User: The target is the ribonuclease P protein component from Porphyromonas.

Target sequence: MNPNGLSKEERLYLNREVEALFASRKSFSAFPFRIIIQTEEGCEGGVKILVSIPKKRLKHATDRNTMKRRTRESYRTNKSAIVAFARENGLVIRIGFLYIANELTPSDKVLRSVQYALDKIVSVLNE

Starting minibinder: SDLSPEEKEALLARLRRLYREFKRLMKTEGARSPRAMRAYRRALKSLARSREIFGDDDDDLPGEVDDLFDSTFDLFFEYKERLAQ

Co-folded model of the target and the binder:
């Protein structure tokens, strides 16, 4: 278990989970990300995320690490509502944050985009 | 993981090869070709296995492994987007 990042419960890592995420057709844009979501009924529910910052988007590893850190921190500080929603409904919600910008995105913009994405996911799943 | 260092390196080499072949087929035959679809499935299976062995915490992965995983995910996303068009 890695104590410095997201908890293991919040990380999307199992074979089946990765395959399920990429089988989903549910996506939308929240610049600088393309968001993919997949849901499944099960257990207590919860939210798992994957953050991908491809080398073709940001060539320097330090920049990619910066964007991964900004994205995970923005998620960590804003996850309360979607986690509560998932648990109340017995849903496992899997979210892919795929970086589509070609330069660094400031922390305040990343925060706003993650907030928007999480709110939209809850809104869509409530419909 | 239970794999030897040599087995781990072989797994990564396989993923790199499957990634390159899938990318090539997407370019030369298009996303809808049967060969591209089979290459996608093989690469996805290999990526998922590699993540299970090396871990899914991007902050703890060696840089080249992290880059290979991220590049592969990006290519999968591109594939799915082209199929949706």
């Amino acid at each position: 278990m890695n104590p410095n990042g997201l908890s293991k419960e919040e990380r999307l890592y199992l074979n089946r989970e990765v395959e399920a995420l990429f089988a989903s057709r549910k996506s939308f844009s929240a610049f600088p990300f393309r968001i993919i979501i997949q849901t499944e009924e099960g257990c207590e529910g919860g939210v798992k995320i994957l953050v991908s910052i491809p080398k073709k988007r940001l060539k320097h590893a330090t920049d990619r690490n910066t964007m991964k850190r900004r994205t995970r921190e923005s998620y960590r500080t804003n996850k309360s509502a979607i986690v509560a929603f998932a648990r109340e409904n017995g849903l496992v919600i899997r979210i892919g944050f795929l970086y589509i910008a070609n330069e660094l995105t400031p922390s305040d913009k990343v925060l706003r985009s993650v907030q928007y994405a999480l709110d939209k996911i809850v809104s869509v799943l409530n419909e | 993981s239970d794999l030897s260092p040599e087995e781990k390196e072989a797994l990564l080499a396989r993923l790199r090869r499957l990634y390159r072949e899938f990318k090539r087929l997407m370019k030369t035959e298009g996303a809808r070709s049967p060969r591209a679809m089979r290459a996608y499935r093989r690469a996805l299976k290999s990526l998922a296995r590699s993540r299970e062995i090396f871990g899914d915490d991007d902050d703890d992965l060696p840089g080249e492994v992290d880059d290979l995983f991220d590049s592969t995910f990006d290519l999968f996303f591109e594939y799915k987007e082209r199929l949706a068009q």

All structures and outcomes here are computed predictions, not measurements.

The first trial is Y40->F in binder helix 2, where Y40 only grazes target F22. Does it strengthen or weaken the modelled complex?

Reply: It is predicted to weaken it. The variant has no reliable placement on the target, so contacts cannot explain why losing the hydroxyl matters.

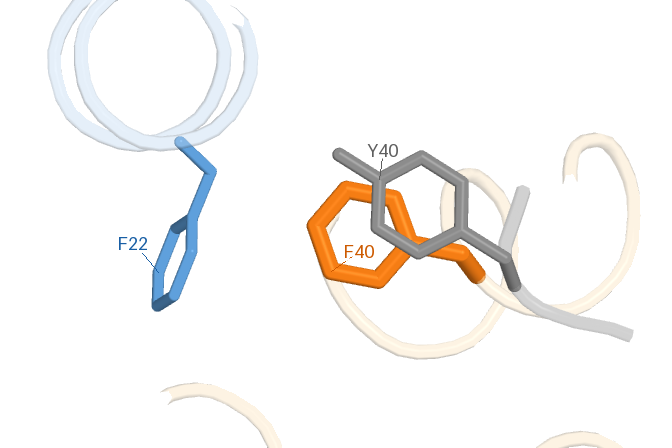
Y40->F near target F22, with the old side chain gray, the new one orange and target residues blue. Each close-up shows one of several predicted models, with close polar atoms joined by dashes; the text follows the consensus of the predictions, so the two can differ.

User: In helix 3, D70 hydrogen-bonds to target S52, touches I53 and forms a salt bridge with K68, while binder S71 brushes target K55. Say whether D70->F + S71->W raises predicted binding.

Reply: It doesn't; predicted binding falls, and no convincing pose emerges. Trading aspartate's polar contacts for aromatic bulk may be responsible, but the replacements can't be separated.

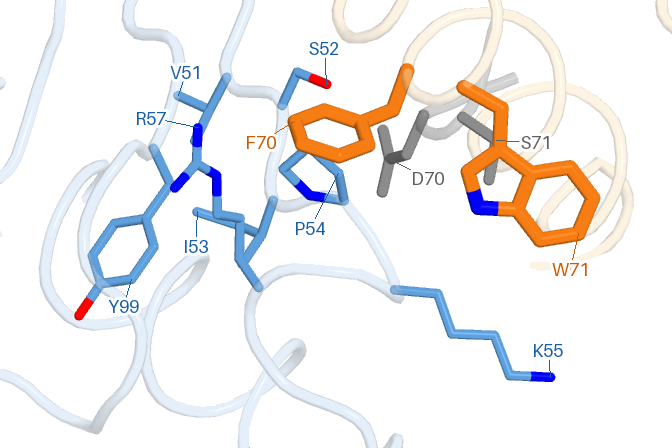
D70->F + S71->W laid onto the earlier pose, near target S52, I53 and K55.

User: D66, also in helix 3, pairs with target K68. Does D66->Y improve predicted binding, or is it a liability?

Reply: It's a predicted liability. Y66 leaves K68 to lie against target R64 and hydrogen-bond with it, and binder D70 loses its hydrogen bond to target S52. Abandoning K68 is the likely cost.

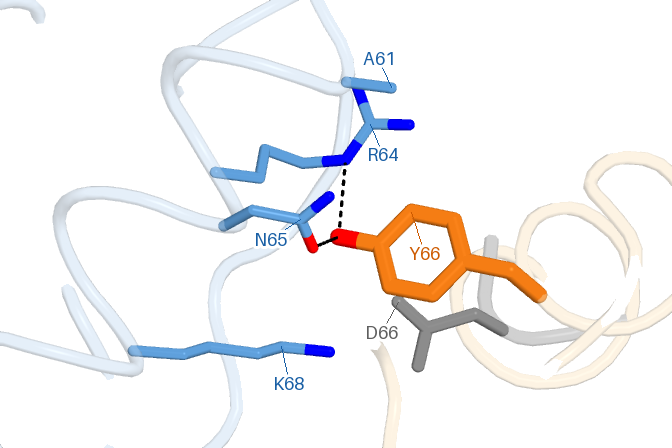
D66->Y beside target R64 and K68.

User: R49 in helix 2 skims target N15. Would you expect R49->E + D66->N, again changing K68's partner, to help the binder engage?

Reply: No, predicted engagement is about the same, so the starting design stays. E49 makes no lasting contact, and N66 hydrogen-bonds to target K68. Binder D70 loses its S52 bond here too, suggesting that keeping a polar link to K68 is what distinguishes asparagine from tyrosine.

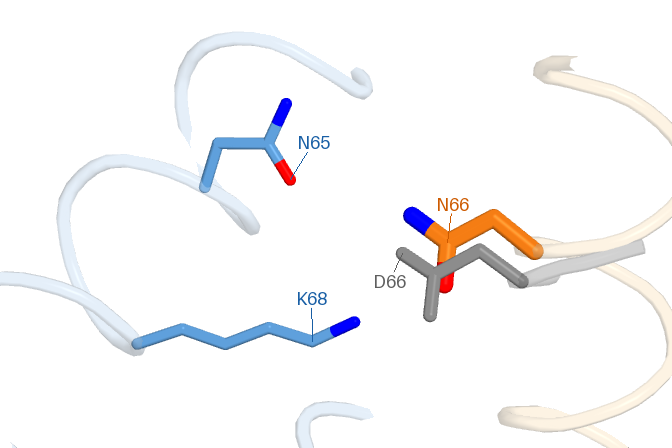
D66->N beside target N65 and K68.

User: F73 in helix 3 rests against target V18, F22, L50 and S52. Does R49->A + F73->L strengthen or weaken the modelled complex?

Reply: Neither, by prediction, and the pair isn't kept. A49 has no steady partner, while L73 retains all those contacts except V18. A smaller hydrophobic side chain apparently covers this patch adequately.

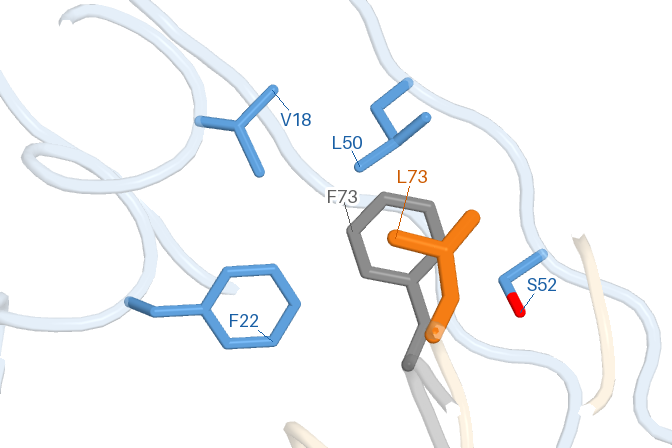
F73->L among target V18, F22, L50 and S52.

User: A48 in helix 2 sits against target N15. Say whether A48->Q raises predicted binding.

Reply: It doesn't; it is expected to lower it. There is no dependable pose to inspect, though glutamine may be too large for the space.

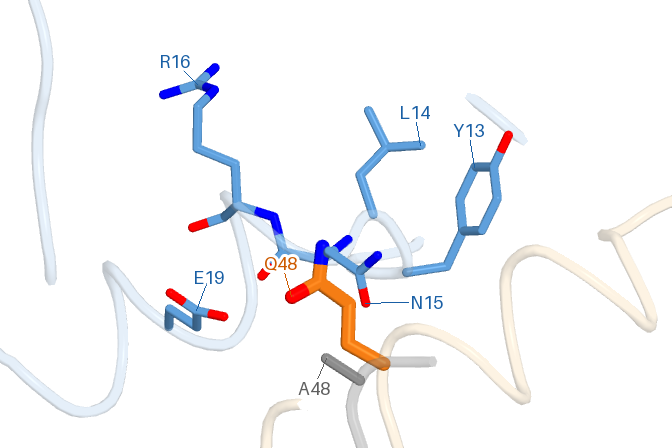
A48->Q laid onto the earlier pose, near target N15 and E19.

User: L44 in helix 2 touches target E19, and D67 in helix 3 pairs with target R64. Is L44->D + D67->E an improvement or a liability?

Reply: A liability, as modelled. The binder can't be placed with confidence. D44 might repel target E19, although the longer acid at binder position 67 could also contribute.

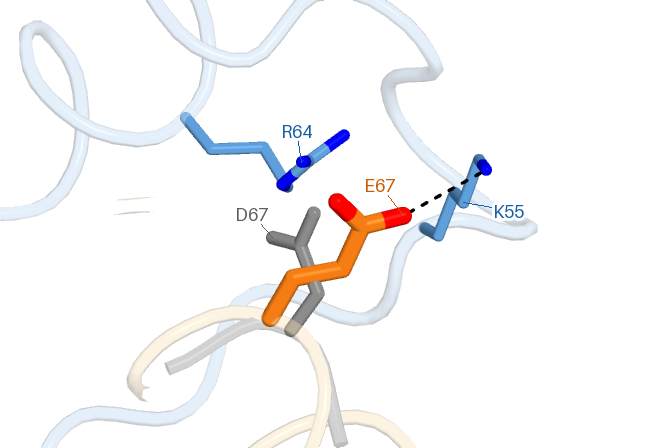
D67->E near target K55 and R64.

User: Loop residue D56 touches target Y13 and forms a salt bridge with R11. D74 in helix 3 touches target P54 and pairs with K56. Would you expect D56->P + D74->E to help engagement?

Reply: Yes, it is predicted to help, and this becomes the current lead. P56 keeps Y13 and hydrogen-bonds to R11 through its backbone. E74 keeps its partners, reaches target L98 and adds a salt bridge with R57. Binder E52 also gains a backbone hydrogen bond with target Y13. Glutamate's reach and a stiffer loop could both contribute.

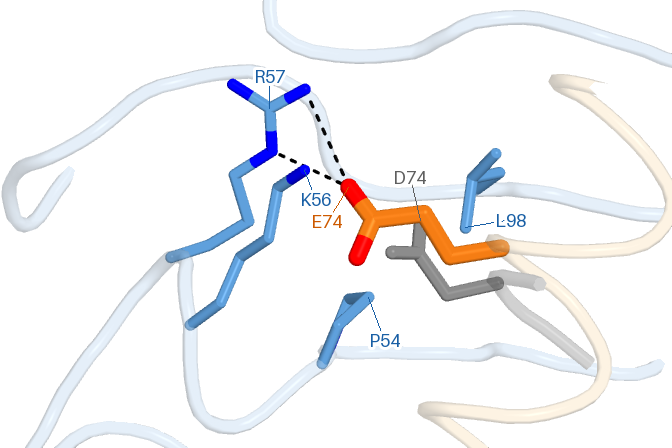
D74->E among target P54, K56, R57 and L98.

User: In that lead, loop residue D58 pairs with target R72, and E74 with target K56 and R57. Does D58->Y + E74->W strengthen or weaken the modelled complex?

Reply: It greatly weakens it in the prediction. Y58 lies against R72, while W74 hydrogen-bonds to target S52 and touches P54, L98 and I100. Both positions lose their salt bridges, which the aromatic contacts probably cannot replace.

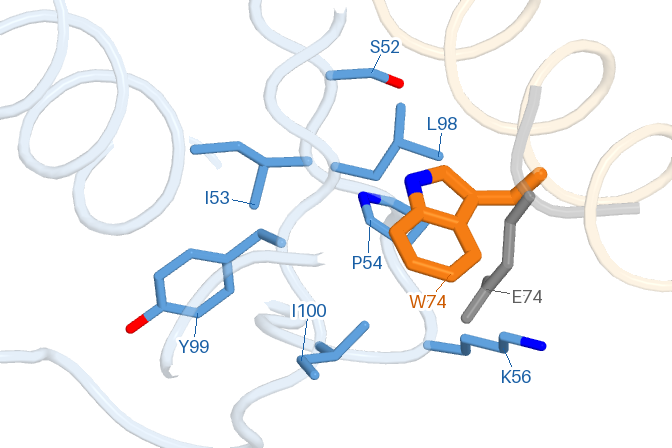
E74->W near target S52, P54, L98 and I100.

User: In helix 3, F76 touches target F22, and F77 meets target R34, I36 and L98. Say whether F76->M + F77->V raises predicted binding.

Reply: It does, by a large predicted margin, and both replacements join the current lead. M76 stays on F22, V77 contacts F22, I36 and L98, and binder F73 gains target L21. Slimmer hydrophobic side chains may let the helix settle better, though neither replacement can be credited alone.

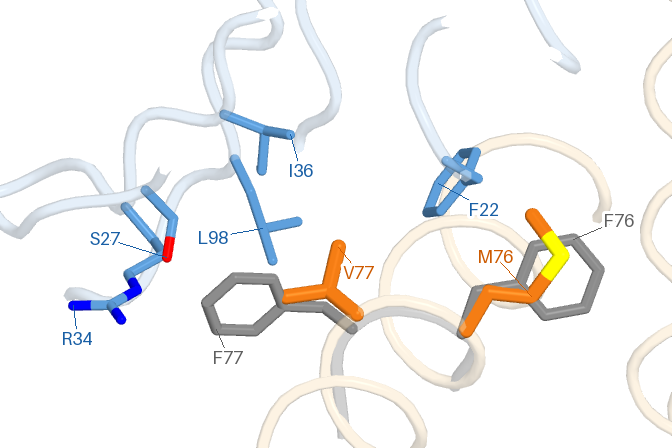
F76->M + F77->V near target F22, R34, I36 and L98.

User: L47 in helix 2 has no consistent contact with the target. Does L47->Y improve predicted binding, or is it a liability?

Reply: It improves predicted binding and is carried forward. Y47 reaches target V18, and binder K80 gains contact with target F22. The longer aromatic side chain probably extends hydrophobic coverage, outweighing binder R51's lost contact with V18 and binder D59's lost salt bridge to target R72.

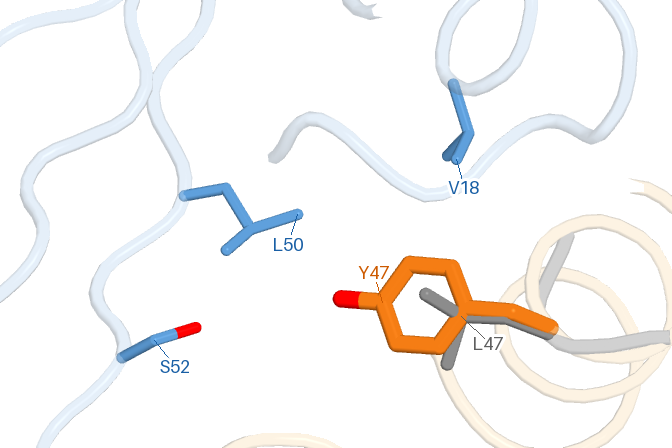
L47->Y near target V18, L50 and S52.

User: E52 in helix 2 bonds to the backbone of target Y13 and N15 and touches L14. Binder E74 still pairs with target K56 and R57. Would you expect E52->Y + E74->Q to help engagement?

Reply: No, it is expected to hinder it. Y52 keeps the Y13 bond but leaves N15. Q74 retains its packing without the salt bridges, which suggests that charge matters there, though Y52 may share the blame.

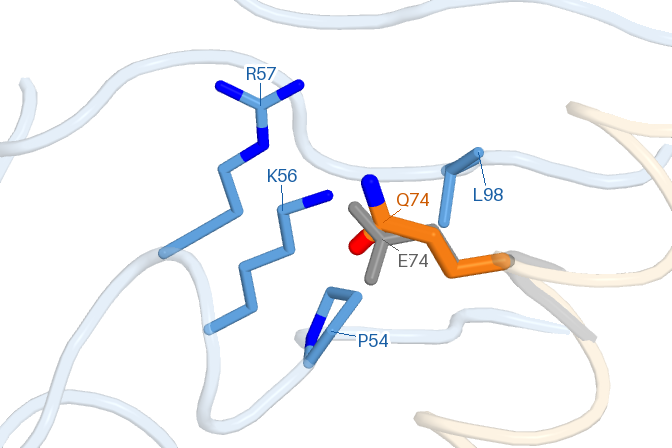
E74->Q among target P54, K56, R57 and L98.

User: Binder D67 touches target K55 and pairs with R64, while E52 lies along target Y13 to N15. Does E52->F + D67->L strengthen or weaken the modelled complex?

Reply: It is predicted to weaken it sharply. F52 stays along that stretch but loses the N15 hydrogen bond, and L67 keeps only K55. Removing acids from a binder facing such a basic surface is plausibly costly, but their shares are unresolved.

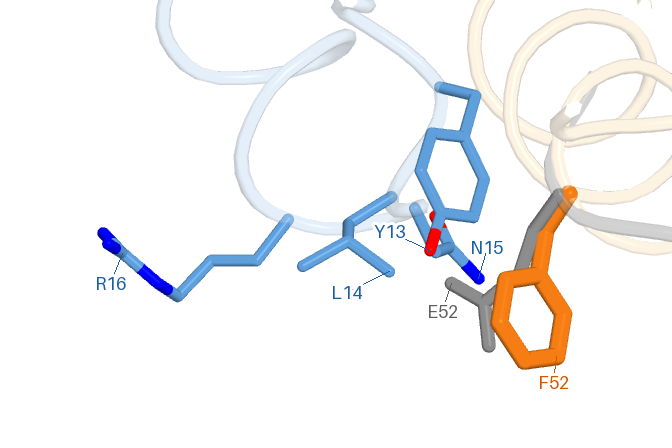
E52->F beside target Y13, L14 and N15.

User: Binder A48 now nestles against target N15, V18 and E19. Say whether A48->I raises predicted binding.

Reply: It doesn't; computed binding drops steeply. I48 touches the same residues, but binder E52 loses its hydrogen bonds to target Y13 and N15 and its contact with L14. Extra bulk probably pushes this part of the helix away, which would also fit the glutamine result.

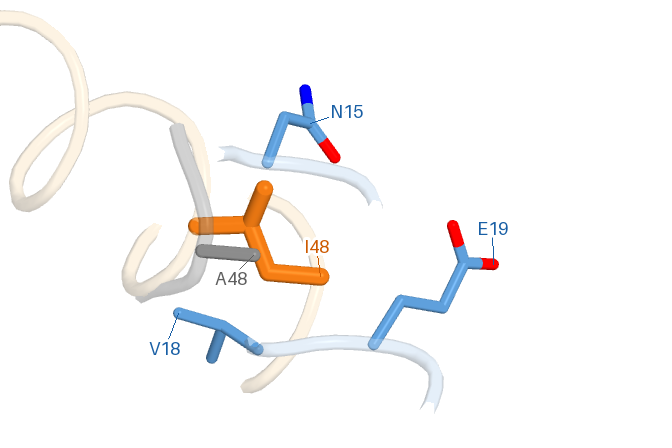
A48->I against target N15, V18 and E19.

User: Binder D70 hydrogen-bonds to target S52 and the I53 backbone, and pairs with K68. Is D70->I an improvement or a liability?

Reply: A severe liability, by prediction. The binder shifts, I70 lands on target F22, P54 and L98, and binder D66 and D67 lose their salt bridges. Aspartate's polar network seems to hold the helix in register, consistent with the earlier trial containing F70.

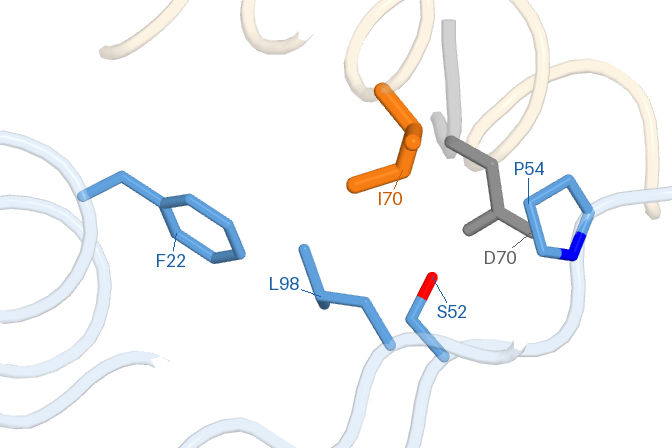
D70->I with the old binder laid onto the new pose, near target F22, S52, P54 and L98.

User: Binder V77 contacts target F22, I36 and L98. Would you expect V77->I to help engagement?

Reply: No, modelled engagement seems unaffected, so valine stays. I77 meets the same residues, and its extra carbon apparently fits without adding much.

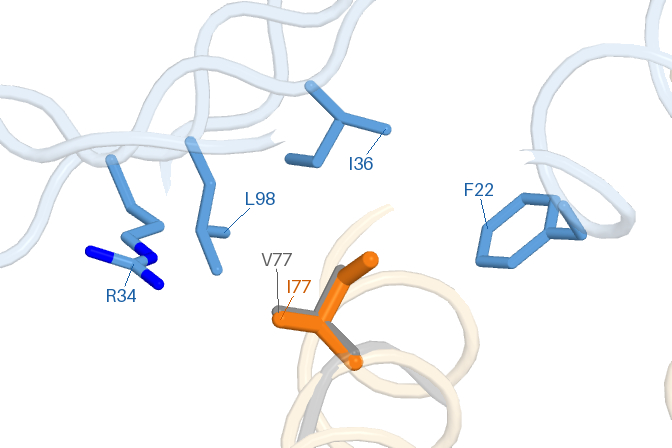
V77->I near target F22, I36 and L98.

User: Which design ranks best overall?

Reply: The one carrying L47->Y + D56->P + D74->E + F76->M + F77->V. Its interface is confidently modelled, and it is predicted to bind far better than the start.

Its sequence: SDLSPEEKEALLARLRRLYREFKRLMKTEGARSPRAMRAYRRALKSYARSREIFGPDDDDLPGEVDDLFDSTFELMVEYKERLAQ

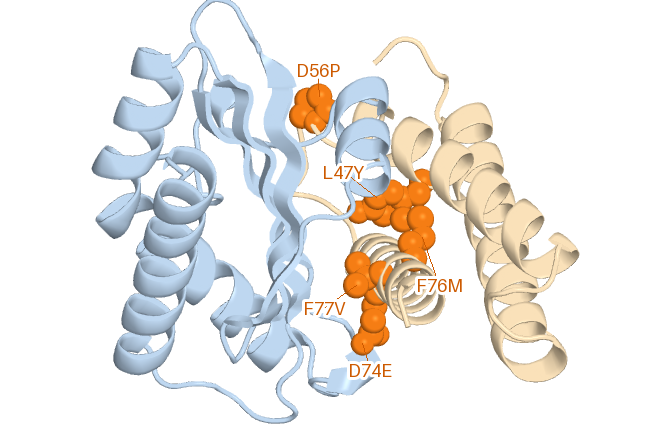
The final complex, with the target pale blue, the binder pale orange and side chains that differ from the start as orange spheres.

User: What does this target want from a binder?

Reply: The predictions favor a hydrophobic center bordered by acids. Binder L44, F73, M76 and V77 gather around target F22, with Y47 reaching V18. Moderately sized hydrophobic side chains suit positions 76 and 77, and leucine appears tolerable at 73.

Binder D70 anchors the polar side at target S52, I53 and K68. Around it, binder E74 pairs with target K56 and R57, D67 with R64, D58 with R72, and D66 with K68, where an amide may suffice. Binder E52 and P56 hold the target's R11 to N15 stretch through hydrogen bonds involving backbone atoms.

The predictions also favor keeping tyrosine at binder position 40 and a small residue at 48. They argue against trading the interface acids for aromatic or greasy side chains, even when those offer fresh packing.